Mutations at the interface between a nanobody and a Limosilactobacillus DUF1659 domain

The binder covers one face of a helix, the edge of a neighbouring strand and the loop between them on a DUF1659 domain-containing protein from Limosilactobacillus. All structures and mutational effects described here come from computation, not from experiment.

Target sequence: MVRQFKSGKIQLTMVSEAHPKGIKRTFNNVIADVEEEQITTLGHAIEALSGEQFSGANIINNDQVTFA

Starting nanobody (VHH) sequence: QVQLVESGGGVVQPGRSLRLSCAASGSTSNIFNMGWYRQAPGKQRELVASIIVSRGITNYADSVKGRFTISRDNSKNTMYLQMNSLKPEDTAVYYCYALELRFTGGEWTILGFYWGQGTQVTVSS

Here is the predicted structure of the unmutated complex.
């Protein structure tokens, strides 16, 4: 069995008065070994743009599995 | 594809000023956000200031509000950090960063995260 990373995404949870429990905002083309600073930089940049509050993130990896 | 070069660091006395520069080169048309982190010895990096390139929206750490000003010259692809009323606690290596994003077809795509090499700022008598 061979497992291989193919793609990744970051979902930011953004909180606002309109969405007090948060809404997910998705960012594509994320590398397999994304660093904490990259996640927090993205979150704060979106806060600055939207006025929403960055409260957390999910990292989603898409791995392909093949069998010999 | 984006190269960042910091300059302007140095050794200064408390209460004095410095201006840092971050020159961006390469394929810079998709830069969404730029800013400065700093890292003092034995501490984690902290965000100091940032700017949304297209909108000019700025943000600052509480510890520097009122003393530091971030700005950008679009014609030169250069970002600046004016640091006034410097304190010993501002001593750190300052790193510029750039974040490239694209929004097309209702979707966000990360094109890159870039860091400069760092420039030392030392505030001491």
């Amino acid at each position: 069995m061979v497992r291989q990373f193919k793609s990744g995404k970051i979902q930011l949870t953004m909180v606002s008065e309109a969405h007090p429990k948060g809404i997910k905002r998705t960012f594509n083309n994320v590398i397999a070994d994304v660093e904490e600073e990259q996640i927090t930089t993205l979150g704060h940049a979106i806060e600055a743009l939207s006025g929403e509050q960055f409260s957390g993130a999910n990292i989603i990896n898409n791995d392909q599995v093949t069998f010999a | 594809q984006v190269q960042l070069v910091e300059s302007g660091g140095g050794v200064v006395q408390p209460g004095r000023s410095l201006r840092l520069s971050c020159a961006a080169s390469g394929s810079t048309s998709n830069i969404f956000n730029m800013g400065w982190y700093r890292q003092a010895p034995g501490k984690q990096r902290e965000l100091v200031a940032s700017i949304i390139v297209s909108r000019g929206i700025t943000n600052y750490a509480d510890s520097v509000k009122g003393r530091f000003t971030i700005s950008r010259d679009n014609s030169k692809n250069t970002m600046y950090l004016q640091m006034n009323s410097l304190k010993p606690e501002d001593t750190a290596v300052y790193y510029c960063y750039a974040l490239e994003l694209r929004f097309t077809g209702g979707e966000w795509t990360i094109l890159g995260f870039y860091w400069g090499q760092g420039t030392q700022v030392t505030v001491s008598s």

Numbering is sequential along each chain. In the starting design, CDR1 and CDR2 rest on the target helix around A45 and A48, while CDR3 reaches from target T41 to the strand at F27 and N28. Each round mutates the best design so far.

Round 1. The binding prediction for N33V+R55V is a loss. In CDR1, N33 rests against target A45, which the nonpolar valine only grazes. Position 55 in CDR2 skims target L49 as either arginine or valine. Binder Y37 and I52 gain contacts with target E37 and L49, respectively, so the contacts do not readily explain the loss. The starting design is kept.

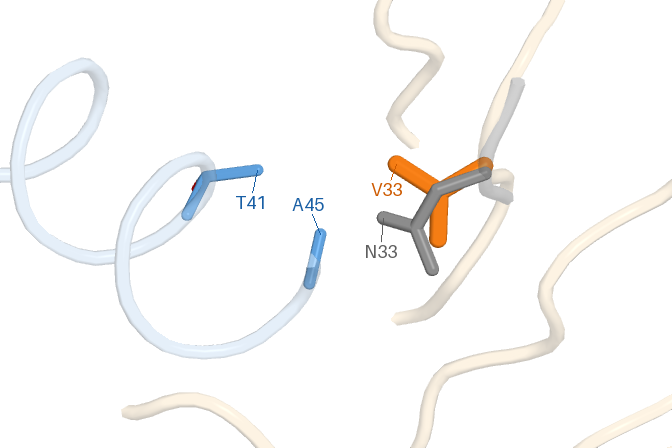
N33V beside target T41 and A45, with the old side chain gray, the new one orange and target residues blue. Only one of the repeated predictions is pictured each time, with dashes for its possible hydrogen bonds; a bond that most other predictions lack is treated as absent in the text.

Round 2. F32Y+N33S+E107Q seems to diminish predicted affinity and is discarded. F32 in CDR1 covers target A45, I46 and L49, whereas tyrosine keeps only L49, perhaps because its hydroxyl suits this nonpolar patch poorly. The shorter S33 hardly reaches target A45. In CDR3, Q107 preserves the glutamate's hydrogen bond to target N28.

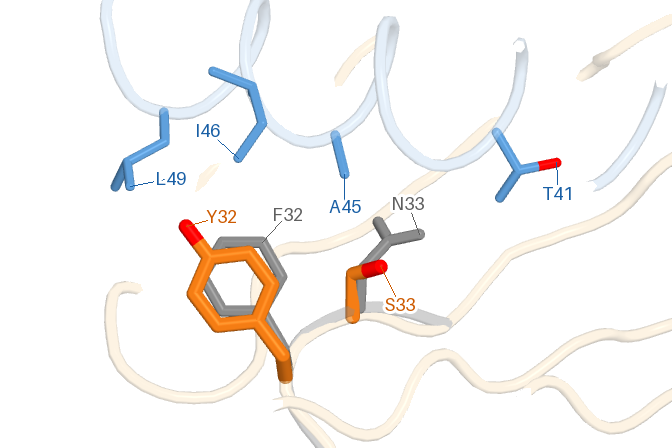
F32Y+N33S with target T41, A45, I46 and L49.

Round 3. If F32M+L99N+F113S goes ahead, the starting design is expected to remain by far the better binder. The variant has no reliable modelled placement, so its contacts are unknown. It removes the CDR1 ring and puts polar groups where CDR3 residues L99 and F113 meet target L42 and Q38/T41, respectively, plausibly sacrificing hydrophobic packing.

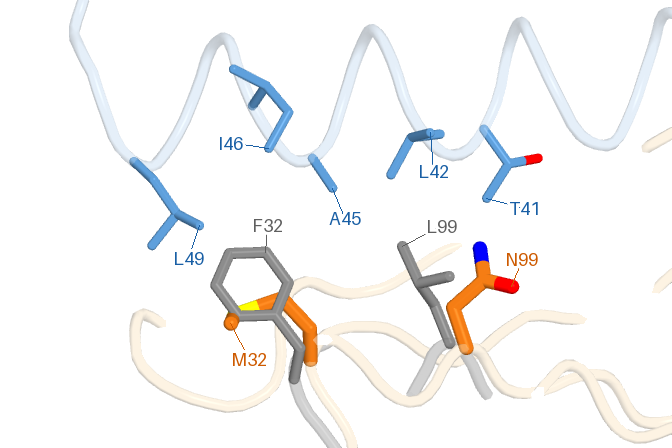
F32M+L99N with target T41, L42, A45, I46 and L49.

Round 4. The computed call for F32P+T109K is a large loss in binding, and the pair is dropped. No dependable complex emerges. Proline removes the ring lying on the target helix and may distort CDR1, while lysine adds length and charge where T109 in CDR3 meets target N29.

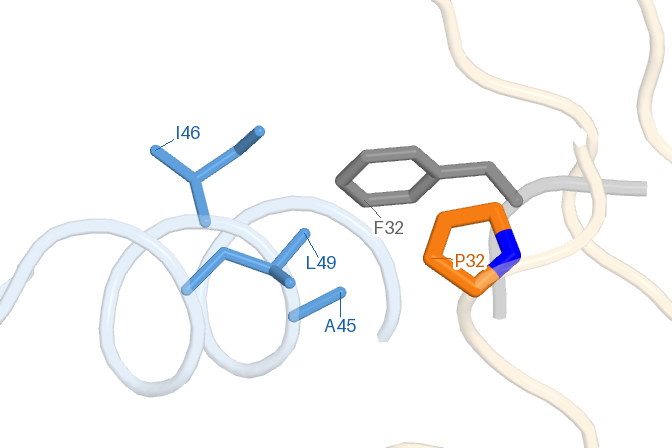
F32P with target A45, I46 and L49.

Round 5. Y97R+F113R seems to reduce modelled affinity sharply and is not retained. Both original CDR3 rings lie against target T41, and F113 also meets Q38. The arginines cannot be placed with confidence. Partly burying two positive charges may be costly, even with the acidic target E37 nearby.

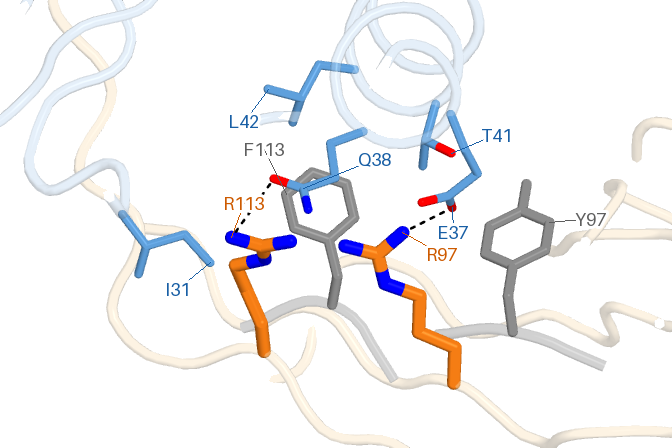
Y97R+F113R with target E37, Q38, T41 and L42.

Round 6. With L101F+T109H+F113D, the variant is predicted to bind far less well than the starting design, which stays. Its bound arrangement is uncertain. Within CDR3, phenylalanine may crowd the space L101 fills between target F27 and L42, histidine adds bulk by N29, and aspartate replaces the ring on Q38 and T41 with a charge.

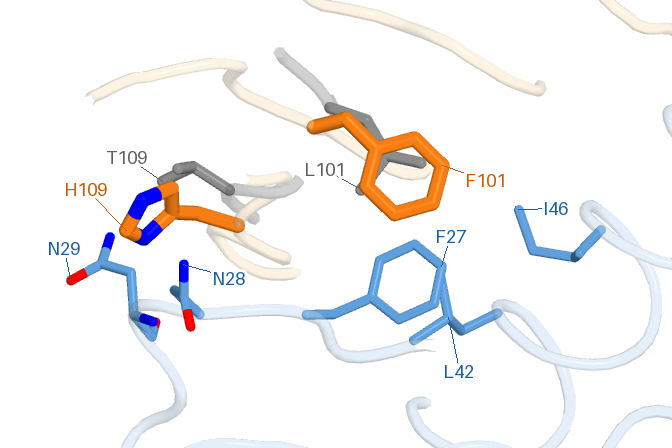
L101F+T109H, overlaid on the earlier design's pose, with target F27, N28, N29 and L42.

Round 7. The binding prediction for N33V+I57P+F113T is a large gain, making this the best design so far. V33 keeps target A45 and adds T41, both reasonable partners for a compact nonpolar side chain. P57 in CDR2 rests on target A48 as isoleucine does, and the smaller T113 keeps Q38 but releases T41. Framework Y37 gains packing and a backbone hydrogen bond with target E37, and framework L47 reaches T40. Binder F32 and I52 give up target I46 and A48, respectively, and W108 loses a hydrogen bond to N28 while staying paired with its backbone. The framework may sit closer to the helix, but no single mutation can be credited, and N33V also features in the round 1 loss.

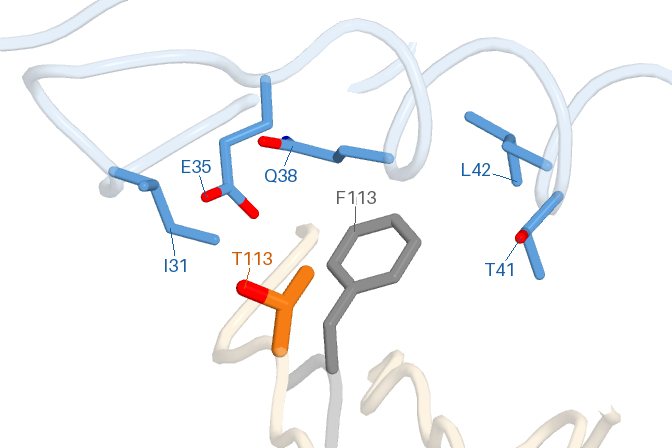
F113T with target I31, E35, Q38, T41 and L42.

Round 8. W108Y+I110P+T113F seems to weaken predicted binding greatly, so the round 7 design stands. In that design's CDR3, W108 leans on target F27 and pairs with the N28 backbone, while I110 makes backbone hydrogen bonds with N28 and V30. Proline lacks an amide hydrogen and could break this pairing. The variant, which also restores bulk beside target Q38, yields no trustworthy structure to confirm this.

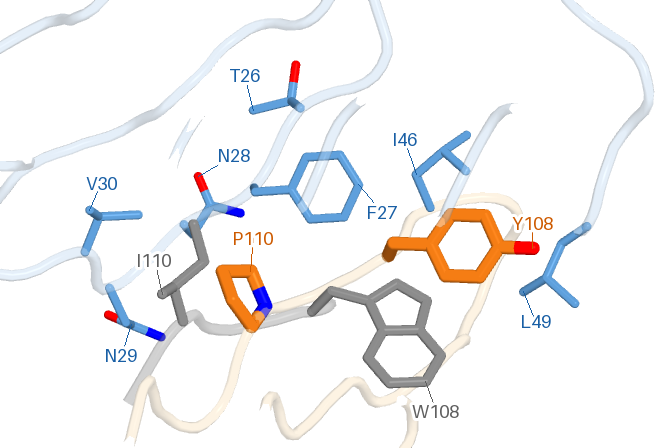
W108Y+I110P with target F27, N28, N29 and V30.

Round 9. If F32L+L99S is introduced, the round 7 design is expected to stay well ahead as a binder. Its F32 contacts target L49, and its L99 nestles among Q38, T41 and L42. The new contacts are unresolved, but both side chains shrink, and serine probably leaves a gap against the helix.

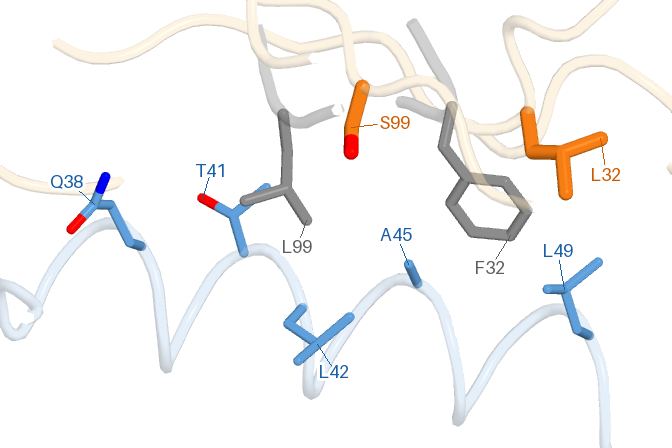
F32L+L99S with target Q38, T41, L42, A45 and L49.

Round 10. The computed binding call for F32W+R55K+G112R is a large loss, and the set is rejected. The variant settles into no clear position. Tryptophan may be too large beside target L49, and arginine may not fit where G112 in CDR3 brushes I31. R55 has no lasting contact to lose.

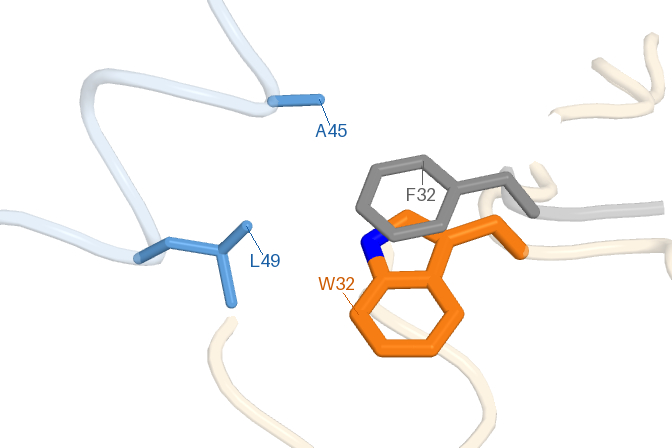
F32W with target A45 and L49.

Round 11. F32Y+V33R+Y97I seems to lower computed affinity steeply and is set aside. No convincing binding mode is found. Arginine may overfill the site of V33 on target T41 and A45, and Y32 adds a hydroxyl near L49. Isoleucine cannot reproduce the Y97 ring against target E37 and T41, or its hydrogen bond to the Q38 backbone.

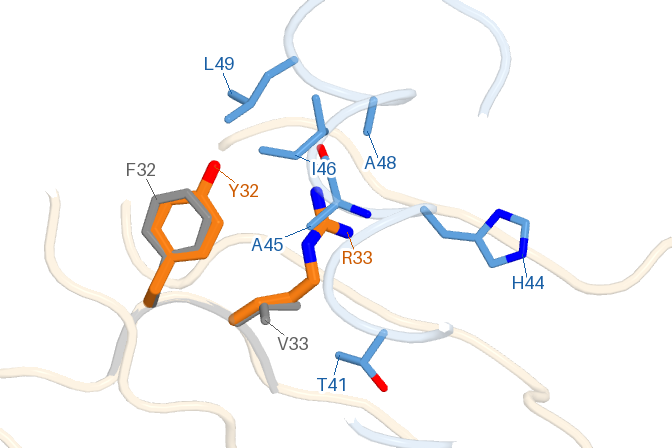
F32Y+V33R, overlaid on the earlier design's pose, with target T41, H44, A45 and L49.

Round 12. If N30S+L111I goes ahead, the round 7 design is predicted to be outperformed as a binder, and both mutations are carried forward. Position 30 in CDR1 has no persistent target contact before or after. Position 111 in CDR3 only grazes target V30 and I31 in either form. The contacts do not explain the gain, which might reflect loop conformation.

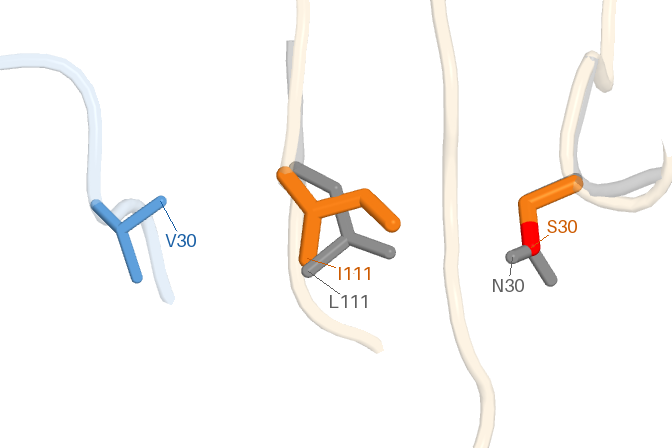
N30S+L111I with target V30.

Round 13. The binding prediction for Y97L+I110Y is a large loss, leaving the round 12 design in place. L97 keeps target T41 but loses E37 and the hydrogen bond to Q38. Y110 preserves the backbone pairing, yet trades isoleucine's contacts with target I10, F27, N29 and L42 for I31 and Q38, suggesting that the ring does not fit between strand and helix. Binder L101 also loses L42.

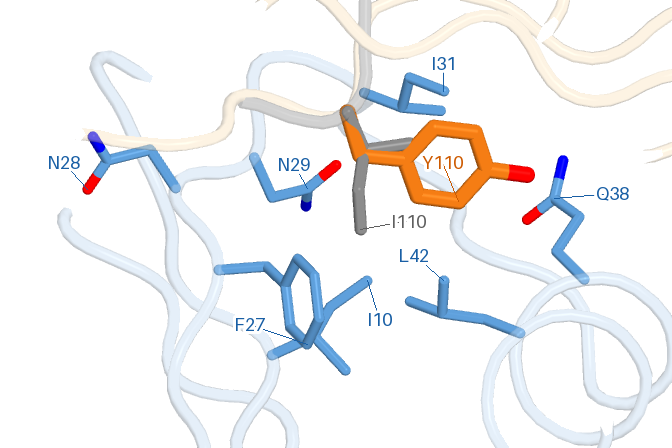
I110Y with target I10, F27, N29, I31, Q38 and L42.

Round 14. N59Q+L101N+G112V seems to diminish predicted affinity severely and is not adopted. The geometry of the complex is uncertain. Glutamine lengthens the CDR2 residue resting on target H44, asparagine brings polarity to the hydrophobic F27/L42 site, and valine may restrict the CDR3 backbone near target I31.

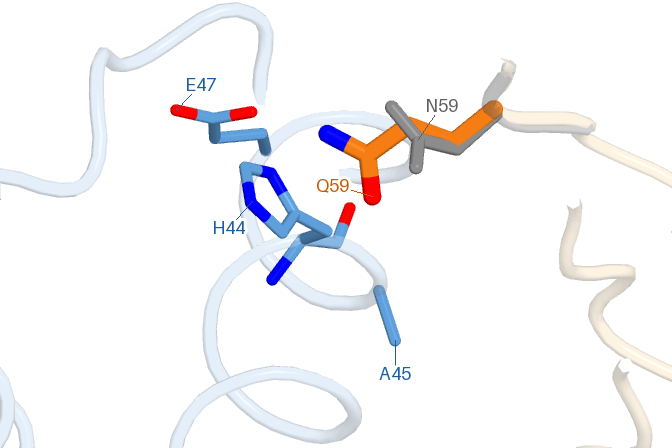
N59Q, overlaid on the earlier design's pose, with target H44, A45 and E47.

Round 15. Against R55L+I110M+G112Y, the best design so far is expected to remain much the stronger binder. M110 touches target V30 but loses isoleucine's packing and backbone pairing. Y112 loses glycine's light touch on target I31, and L55 only skims L49. Binder V33, L101 and E107 let go of target A45, L42 and N28, respectively, although Y97 gains a hydrogen bond to the E37 backbone. CDR3 appears to peel away from the strand.

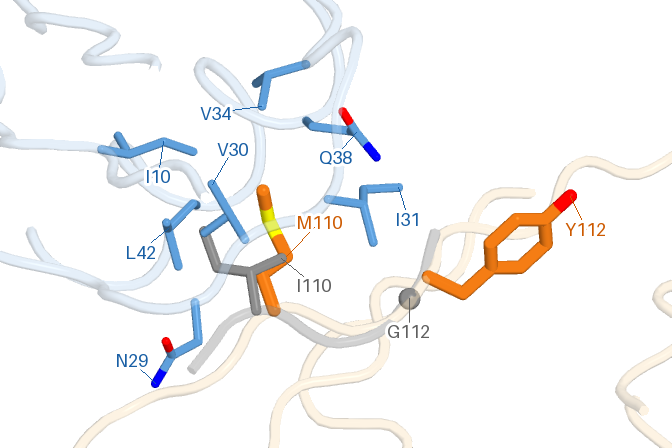
I110M+G112Y with target I10, N29, V30, I31, Q38 and L42.

Round 16. The computed binding call for Y97W+T109A+I111K is a large loss, and the set is dropped. W97 lies on target Q38 and T41 but lacks tyrosine's hydrogen bond and E37 contact. A109 still meets target N28, while K111 brushes I31 but no longer V30. Binder F32 gains target L42, A45 and I46, whereas V33 loses T41 and L47 loses T40 and H44, as though the larger ring tilts the nanobody.

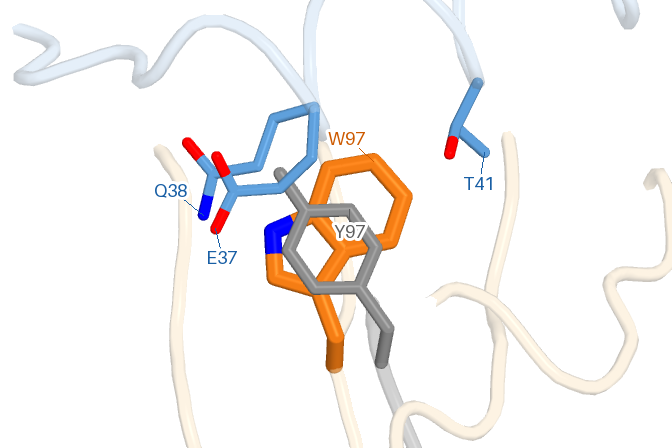
Y97W with target E37, Q38 and T41.

The best design overall is that of round 12, N30S+N33V+I57P+L111I+F113T. It has a confidently modelled interface and is predicted to bind far better than the start.

Final sequence: QVQLVESGGGVVQPGRSLRLSCAASGSTSSIFVMGWYRQAPGKQRELVASIIVSRGPTNYADSVKGRFTISRDNSKNTMYLQMNSLKPEDTAVYYCYALELRFTGGEWTIIGTYWGQGTQVTVSS

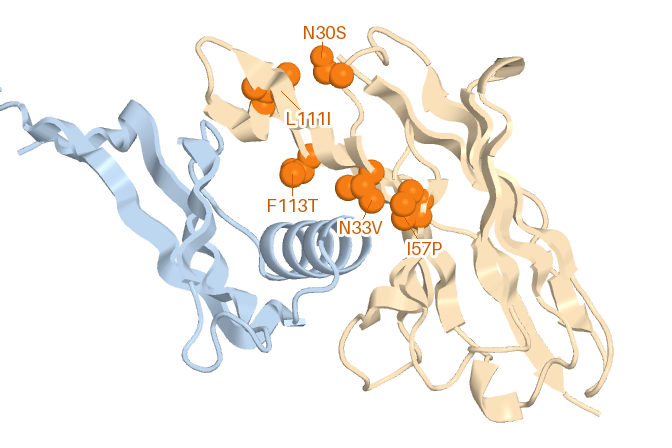
The final complex, with the target pale blue, the binder pale orange and side chains that differ from the start as orange spheres.

Because every round combines mutations, preferences at single positions are inferences. At the target strand, the predictions favor backbone pairing through binder W108 and I110, with branched aliphatic side chains at 101 and 110 against target F27 and L42. Along the helix, they favor tyrosine at binder 97 for packing and hydrogen bonding, hydrophobic F32 and L99, and the compact combination of V33, P57 and T113, supported by framework Y37, L47 and W115. They disfavor sets that put polar residues at binder 99 or 101, place charges near target T41, or replace F32, Y97, I110 or G112.